# Designing a minibinder against an ImmA/IrrE family metallo-endopeptidase

The target is an ImmA/IrrE family metallo-endopeptidase from Clostridia, possibly a single domain of the full protein. The site is a largely nonpolar surface formed by the target's N-terminal helix, neighboring strands and loops, and the start of another helix.

Target sequence: MILLSDIYAAIGKQGAKMFVYPIDFTPAATIEYGGSYAVFFDPSRCINMAAAKHCLAHECGHCATGATHRLSSRWDIISKHEYKANRWAIENFLPYDTLTAAMQTGLTEPWLLADYFDMPQPFIEAAIEHYAVHKEKNFAETT

Starting 67-residue binder: SFKEKLKDIEKMSDEQARALVEEAKRAAKTGEELDEFIWAILQAIPPGPDPDRAYERANKRLDLLFQ

The two are predicted to dock like this:
């Protein structure tokens, strides 16, 4: 199970402060300020804690990689920043060994893993794809 | 108890919420219980009155930094 408390602590380790601010178009955003980061988060845009954990893990990735952007950033740069942030969040909060250990207990379907880790299925699917494609790792198709 | 503190929260600043998270770390018996406390604390902070202005203010501070 991936814990909200671990994600909250990880944001703090990056030197970032979290502020609860409603943002019309997104549940969260990370802005670089004074050599540090501010994470703006709107819990009312999250359907549940799992969605909040996914969102905050992603913002932690922005803090850790420094892949932040401004409103004037080009779209191709924004896409690269989102990729870097998402990759960091996967590797940090759902390491390959943690994911494969869960699969070896018989949790071989994404929705089973999502329930087990208490994370949204899209996060699990992105993690599986990341390790299969970018790390040249395969998940055993055993029973 | 800490759960009773959470029931009385109607308006809380971000600073008060951060202090409550530190209390929650001491009060929670399990990681799952701590998660429930943190999630409740974050939801108890009232949303700002104008989300577009809050985001614009944050961007303005960043712009002043890079003048």
């Amino acid at each position: 199970m991936i814990l909200l408390s671990d994600i909250y602590a990880a944001i703090g380790k990056q030197g970032a402060k979290m502020f609860v601010y409603p943002i019309d178009f997104t549940p969260a955003a990370t802005i670089e300020y004074g050599g540090s980061y501010a994470v703006f988060f709107d819990p009312s845009r999250c359907i549940n804690m799992a969605a909040a954990k996914h969102c905050l893990a992603h913002e932690c990735g922005h803090c850790a990689t420094g892949a932040t952007h401004r409103l004037s950033s080009r779209w191709d740069i924004i896409s690269k920043h989102e990729y870097k942030a998402n990759r960091w969040a996967i590797e940090n909060f759902l390491p390959y060994d943690t994911l494969t250990a869960a699969m070896q207990t018989g949790l071989t379907e994404p929705w089973l893993l999502a329930d087990y880790f208490d994370m949204p299925q899209p996060f699990i699917e992105a993690a599986i794809e990341h390790y299969a494609v970018h790390k040249e790792k395969n998940f055993a198709e055993t029973t | 108890s800490f759960k009773e503190k959470l029931k009385d929260i109607e308006k809380m600043s971000d600073e008060q919420a951060r202090a409550l998270v530190e209390e929650a770390k001491r009060a929670a018996k399990t990681g799952e219980e701590l998660d429930e406390f943190i999630w409740a604390i974050l939801q108890a902070i009232p949303p700002g009155p104008d989300p577009d202005r809050a985001y614009e203010r944050a961007n303005k501070r960043l712009d002043l930094l890079f003048q």

Initially, the binder's third helix supplies the contacts, reaching from target M1 and S5 across to V20, F41 and M49. Each round changes the best design so far, called the parent sequence. All structures and binding effects here are computed, and only experiments could confirm them.

## Round 1: L42R and L62I

Binder L42 rests against target F41, while L62, in the fourth helix, has no consistent contact. Changing them to arginine and isoleucine is predicted to be severely damaging, and no reliable complex emerges. Burying a charge against an aromatic ring is the likelier problem, although the changes are not separated. The parent sequence stays.

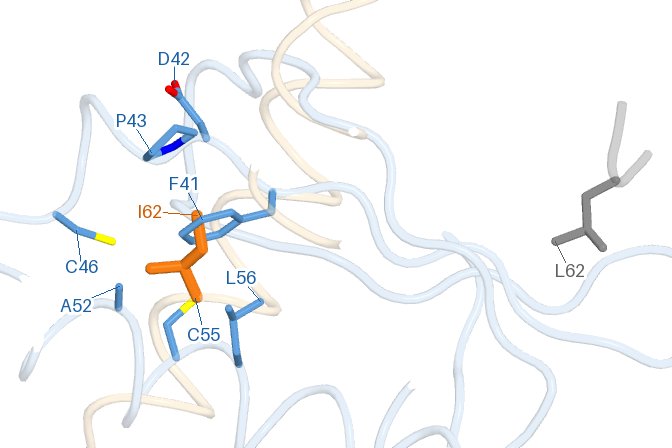
L62I overlaid on the parent pose, with the old side chain gray, the new one orange and target residues, including F41, P43 and A52, blue. Only one of the repeated predictions is pictured each time, with dashes for its possible hydrogen bonds; the text follows the consensus of the predictions, so the two can differ.

## Round 2: W39E and L62Y

Glutamate replaces binder W39, which spreads over target F41, P43, N48, M49 and A52, and tyrosine replaces the noncontacting L62. The variant ranks far worse and is dropped, having no dependable pose. A small charged group probably cannot substitute for a broad ring on this surface, though Y62 may contribute.

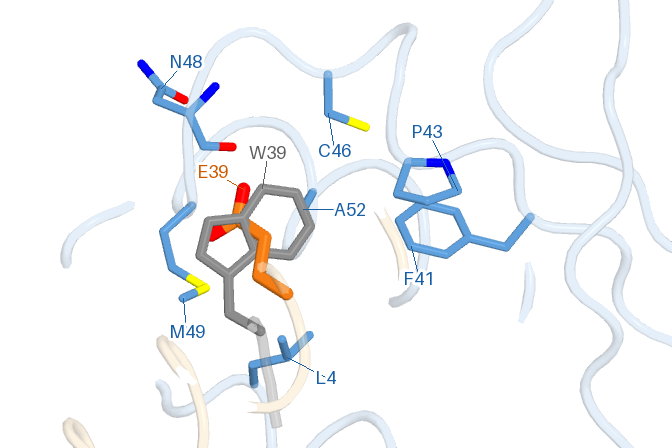
W39E beside target F41, P43, N48, M49 and A52.

## Round 3: D35K and I38V

Binder D35 touches target L3, L4 and M49, and hydrogen-bonds to the backbone of L4 and S5 and to the S5 side chain. Binder I38 lies against target L4 and S5. With lysine and valine in their places, computed binding falls sharply and the pose becomes uncertain. Exposed backbone NH groups at the start of a helix favor an acceptor such as aspartate, a role lysine cannot fill. The smaller valine may add to the loss, and neither change is kept.

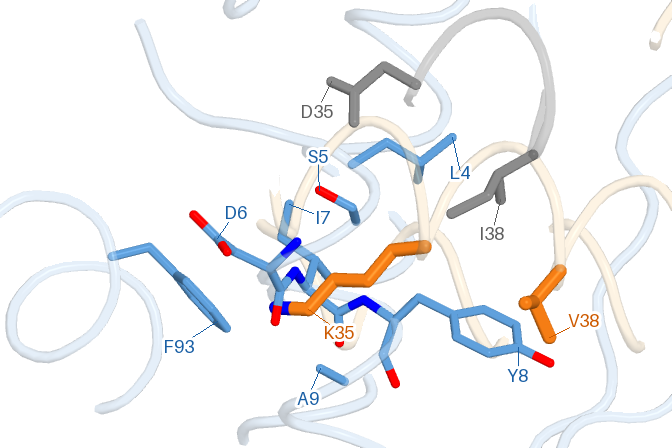
D35K and I38V overlaid on the parent pose near target L4, S5 and Y8.

## Round 4: L34I and L42F

Binder L34, which contacts target S5, becomes isoleucine, and L42, against target F41, becomes phenylalanine. The pair is predicted to improve binding and is carried forward.

I34 only grazes target S5, but F42 spans target V20, F41 and P43. As the pose shifts, binder W39 leaves target F41, P43 and A52. The fourth helix also engages, with binder Y55 hydrogen-bonding to target D42 and binder N59 meeting target V20. Broader nonpolar packing may help, but neither change can be credited alone.

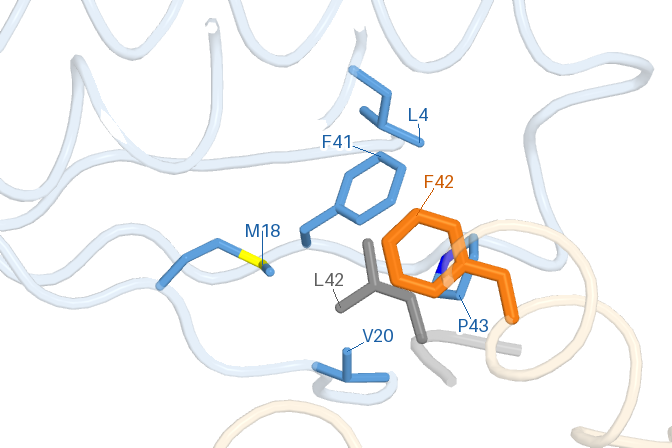
L42F among target L4, M18, V20, F41 and P43.

## Round 5: P47A

Binder P47, in the loop between the third and fourth helices, makes no steady contact with the target. Alanine here ranks better and joins the parent sequence. It makes no steady contact either, so the interface does not explain the gain; a less constrained loop is one possibility.

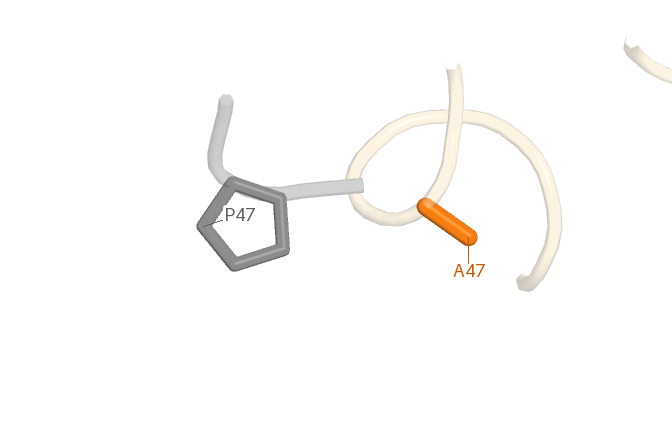
P47A with the earlier binder overlaid on the new pose and no target residue near enough to draw.

## Round 6: W39L and Y55V

Leucine replaces binder W39, now against target N48 and M49. Valine replaces binder Y55, which covers target V20, Y21 and P22 and hydrogen-bonds to target D42. The result is a much poorer predicted binder, with no credible pose, and is discarded. Each change removes an aromatic ring from the interface, so either could be responsible.

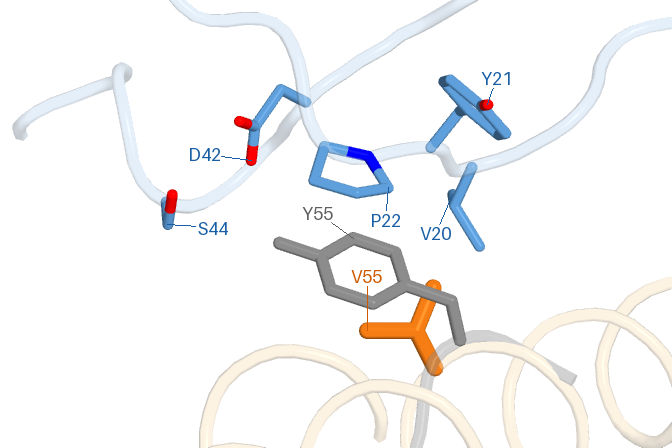
Y55V overlaid on the parent pose near target V20, Y21, P22 and D42.

## Round 7: W39I

Binder W39, still against target N48 and M49, is changed alone to isoleucine. This is predicted to impair binding greatly, so tryptophan stays. The variant finds no reliable placement. Since isoleucine is also hydrophobic, the position seems to need tryptophan's size and flat shape, consistent with the glutamate and leucine variants.

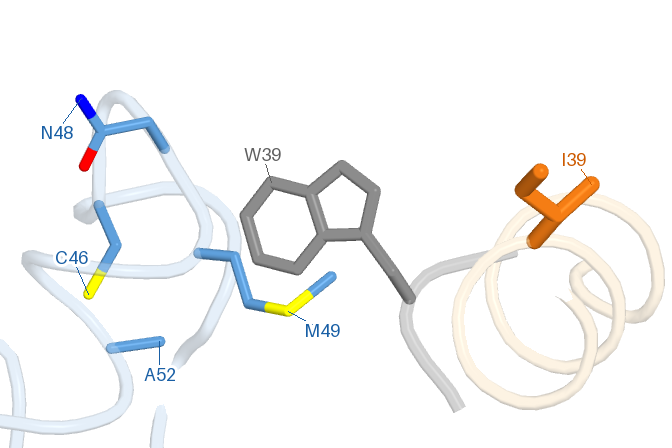
W39I overlaid on the parent pose beside target C46, N48, M49 and A52.

## Round 8: F66W

Near the binder's C terminus, F66 lies against target S5 and Y8. Computed binding goes down with tryptophan, and the change is rejected. W66 retains target Y8 but loses S5, and new contacts elsewhere, including binder I38 and F42 with target Y8, do not compensate. The larger ring may fit less well along the target helix.

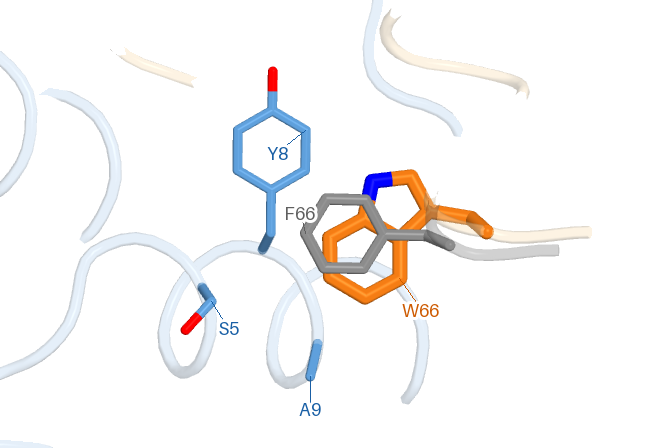
F66W next to target S5, Y8 and A9.

## Round 9: R61M

Methionine replaces R61, a fourth-helix binder residue without a consistent target contact. The change is predicted to be advantageous and is adopted. M61 also stays off the target, and binder I45 loosens its contact with target P43. The contacts offer no explanation for the gain, which may arise within the binder.

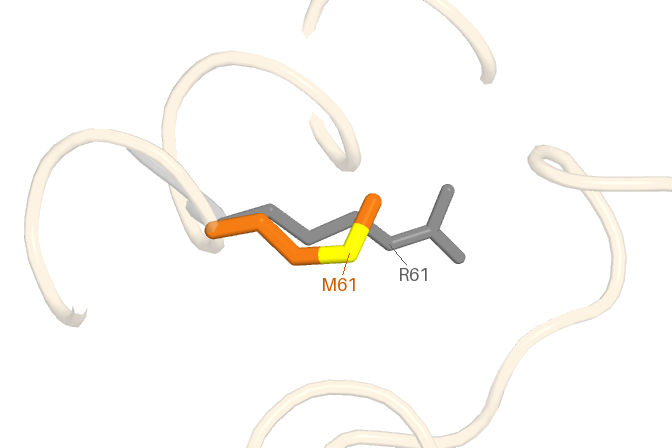
R61M, with no target residue close enough to show.

## Round 10: A27V, F42L and R57K

Binder F42, currently touching target Y8, F41 and P43, returns to leucine, while the noncontacting A27 and R57 become valine and lysine. The variant ranks about the same, leaving the parent sequence in place. L42 contacts target V20, F41 and P43, and binder W39 regains target A52. In this background, position 42 apparently needs nonpolar bulk but can do without a ring.

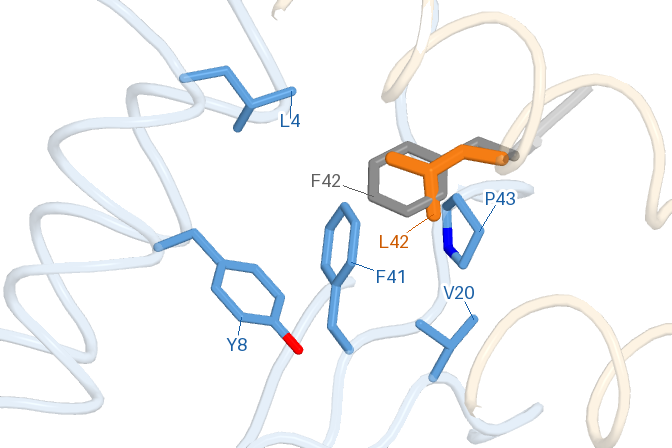
F42L surrounded by target L4, Y8, V20, F41 and P43.

## Round 11: Y55L and D63S

Binder Y55 covers target V20, Y21 and P22 and hydrogen-bonds to target D42, while binder D63 forms a salt bridge with target K17. Leucine and serine in their places are predicted to be tolerated, without a gain that would justify keeping them. L55 preserves the packing, but both polar links disappear. They may be worth little because water competes for such partners.

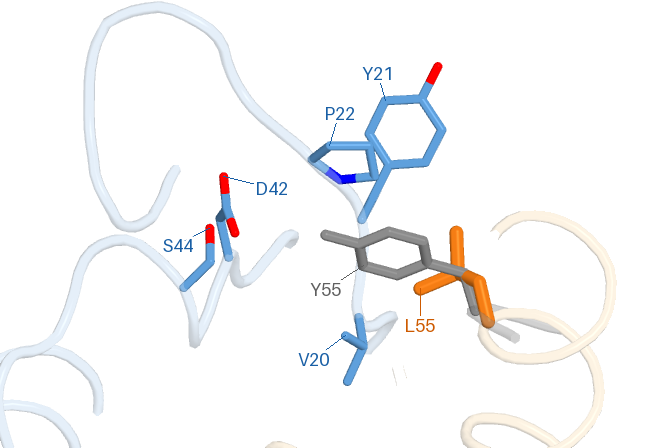
Y55L beside target V20, Y21, P22 and D42.

## Round 12: I38M

Binder I38, against target L4 and S5, becomes methionine. Computed binding is essentially unchanged, and isoleucine is retained. M38 keeps those neighbors and also reaches target Y8, suggesting room for a longer nonpolar chain but little reward for it.

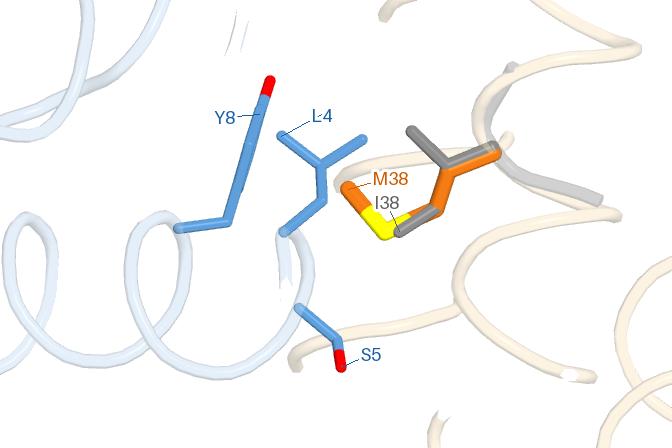
I38M against target L4, S5 and Y8.

## Round 13: D35I

Isoleucine replaces binder D35, which nestles against target L3, L4 and M49 while hydrogen-bonding to L4 and S5. The design ranks far worse, lacks a trustworthy pose and is set aside. Despite the hydrophobic neighbors, a nonpolar side chain here probably leaves the target's backbone NH groups covered but without a partner.

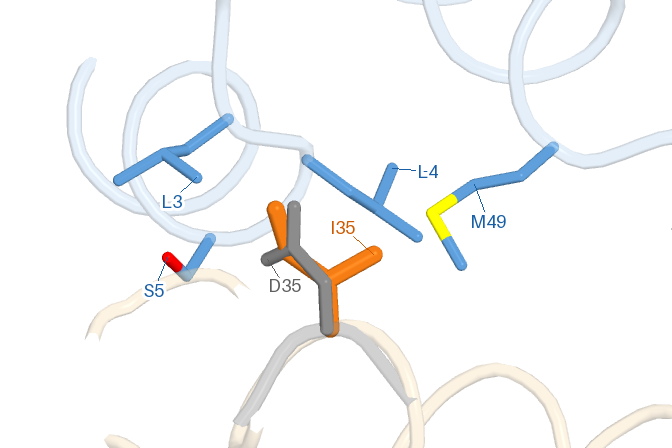
D35I overlaid on the parent pose near target L3, L4, S5 and M49.

## Round 14: I45V, Y55H and L62I

Binder I45, which only brushes target V20 and P43, becomes valine. Y55, on target V20, Y21 and P22 and bonded to D42, becomes histidine, and L62, now touching target Y8, becomes isoleucine. This combination is a better predicted binder and becomes the parent sequence.

V45 settles on target V20, H55 keeps tyrosine's packing without the hydrogen bond, and I62 keeps target Y8. Binder F42 gains target L4 and M18, and binder P46 meets target S44. Together the changes may allow a closer fit. The acceptance of L62I also points to L42R as the cause in round 1, though the background differs.

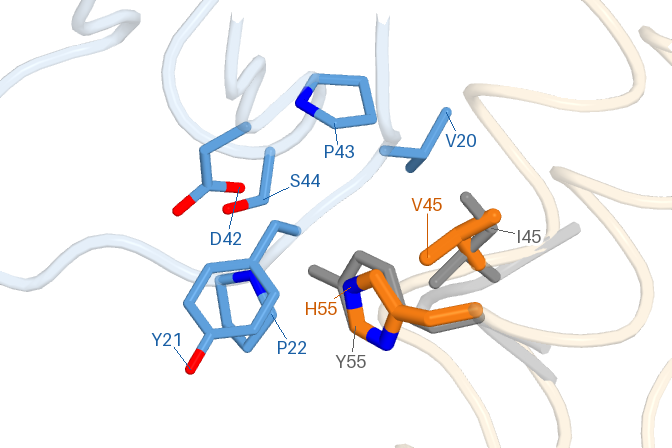
Y55H and I45V near target V20, Y21, P22, P43 and S44.

## Round 15: D35E, E36S and F66V

Glutamate replaces binder D35, the hydrogen-bond partner of target L4 and S5. Serine replaces E36, which skims target M49, and valine replaces F66, against target S5 and Y8. Computed binding goes down steeply, and the parent sequence stands.

E35 keeps aspartate's contacts and S36 still skims target M49, but V66 loses target Y8. The pose shifts, drawing binder F42 off target V20 and P43 and moving binder W39 from target I47 toward F41, P43 and A52. Either the longer acid or the missing ring could unsettle the fit.

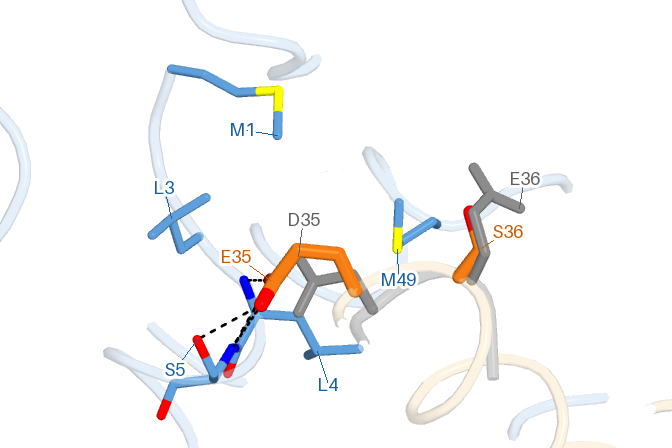
D35E and E36S near target M1, L3, L4, S5 and M49.

## Round 16: V45T

Binder V45, resting on target V20, becomes the similarly shaped but more polar threonine. The ranking hardly moves, so valine stays. T45 still contacts target V20, although binder W39 loses target I47. Shape may matter more than polarity at this position.

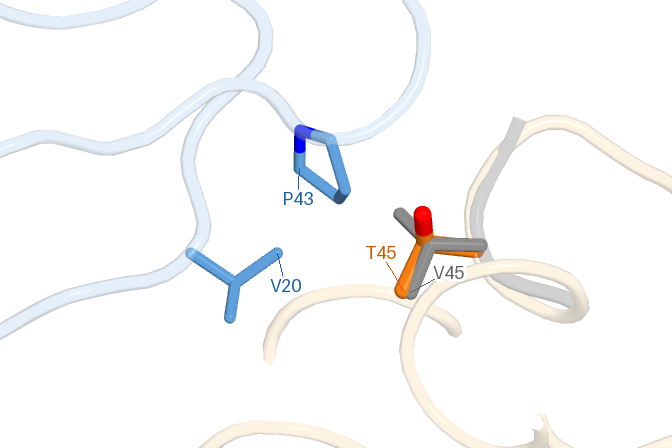
V45T beside target V20 and P43.

## Round 17: P46A

Alanine replaces the binder's loop residue P46, which touches target S44. The change is predicted to be neutral and is not adopted. A46 has no steady contact, while binder V45 picks up target P43. The S44 contact therefore appears dispensable, or easily offset.

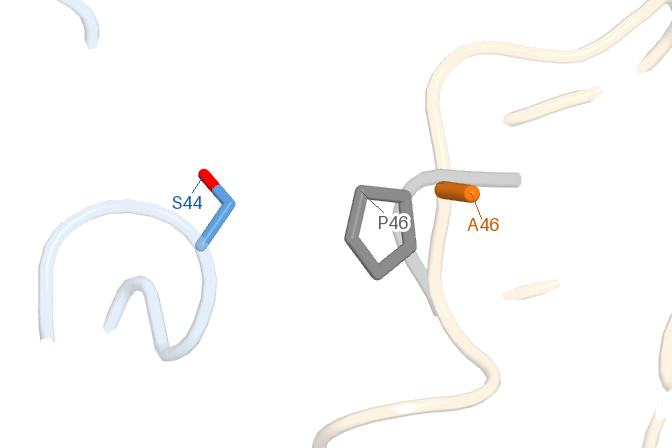
P46A near target S44.

## Round 18: G31H, D35N and F66L

Histidine replaces binder G31, in faint contact with target L3 and S5. Asparagine replaces D35 at its hydrogen bonds to target L4 and S5, and leucine replaces F66 against target S5 and Y8. These changes are predicted to impair binding severely and are rejected.

H31 leans on target L3, and N35 and L66 keep their predecessors' contacts. Binder H55, however, loses target Y21 and P22, and binder W39 trades target I47 for F41 and P43. Neutral asparagine may suit the positive end of the target helix less well than aspartate, but the other changes could also be responsible.

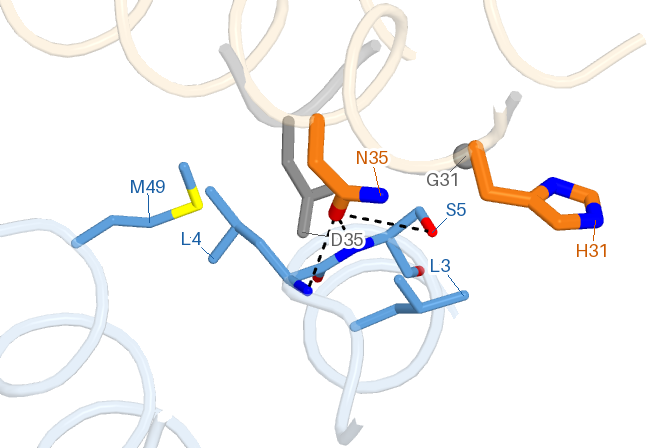
D35N and G31H near target L3, L4, S5 and M49.

## What the target favors

The best design is the one from round 14, carrying L34I, L42F, I45V, P47A, Y55H, R61M and L62I. It ranks far better than the start, and its interface is predicted with confidence.

Final binder: SFKEKLKDIEKMSDEQARALVEEAKRAAKTGEEIDEFIWAIFQAVPAGPDPDRAHERANKMIDLLFQ

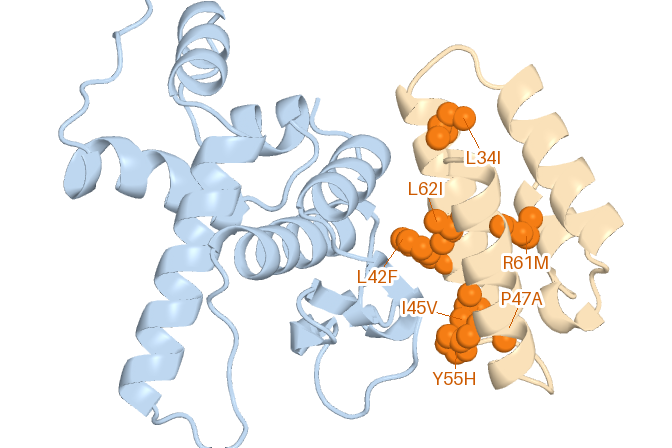
The final complex, with the target pale blue, the binder pale orange and side chains that differ from the start as orange spheres.

The predictions favor a short acidic anchor and broad nonpolar packing. Binder D35 caps the target helix at L4 and S5, and W39 lays a large ring against target I47, N48 and M49. Every variant replacing either ranks far worse, including those with only a single change to isoleucine. Position 42 favors phenylalanine or leucine against target V20, F41 and P43, and probably should not carry a charge. Phenylalanine is the best-supported choice at position 66, against target S5 and Y8, where tryptophan ranks worse.

Other binder positions allow more freedom. Isoleucine or methionine suits position 38, valine or threonine suits 45, and isoleucine or leucine suits 62. Histidine, tyrosine or leucine at 55 can cover target V20, Y21 and P22, while binder N59 hydrogen-bonds to the V20 backbone in the final model. The polar links to target D42 and K17 appear optional. Away from the interface, the predictions also favor A47 and M61, for reasons the contacts do not reveal.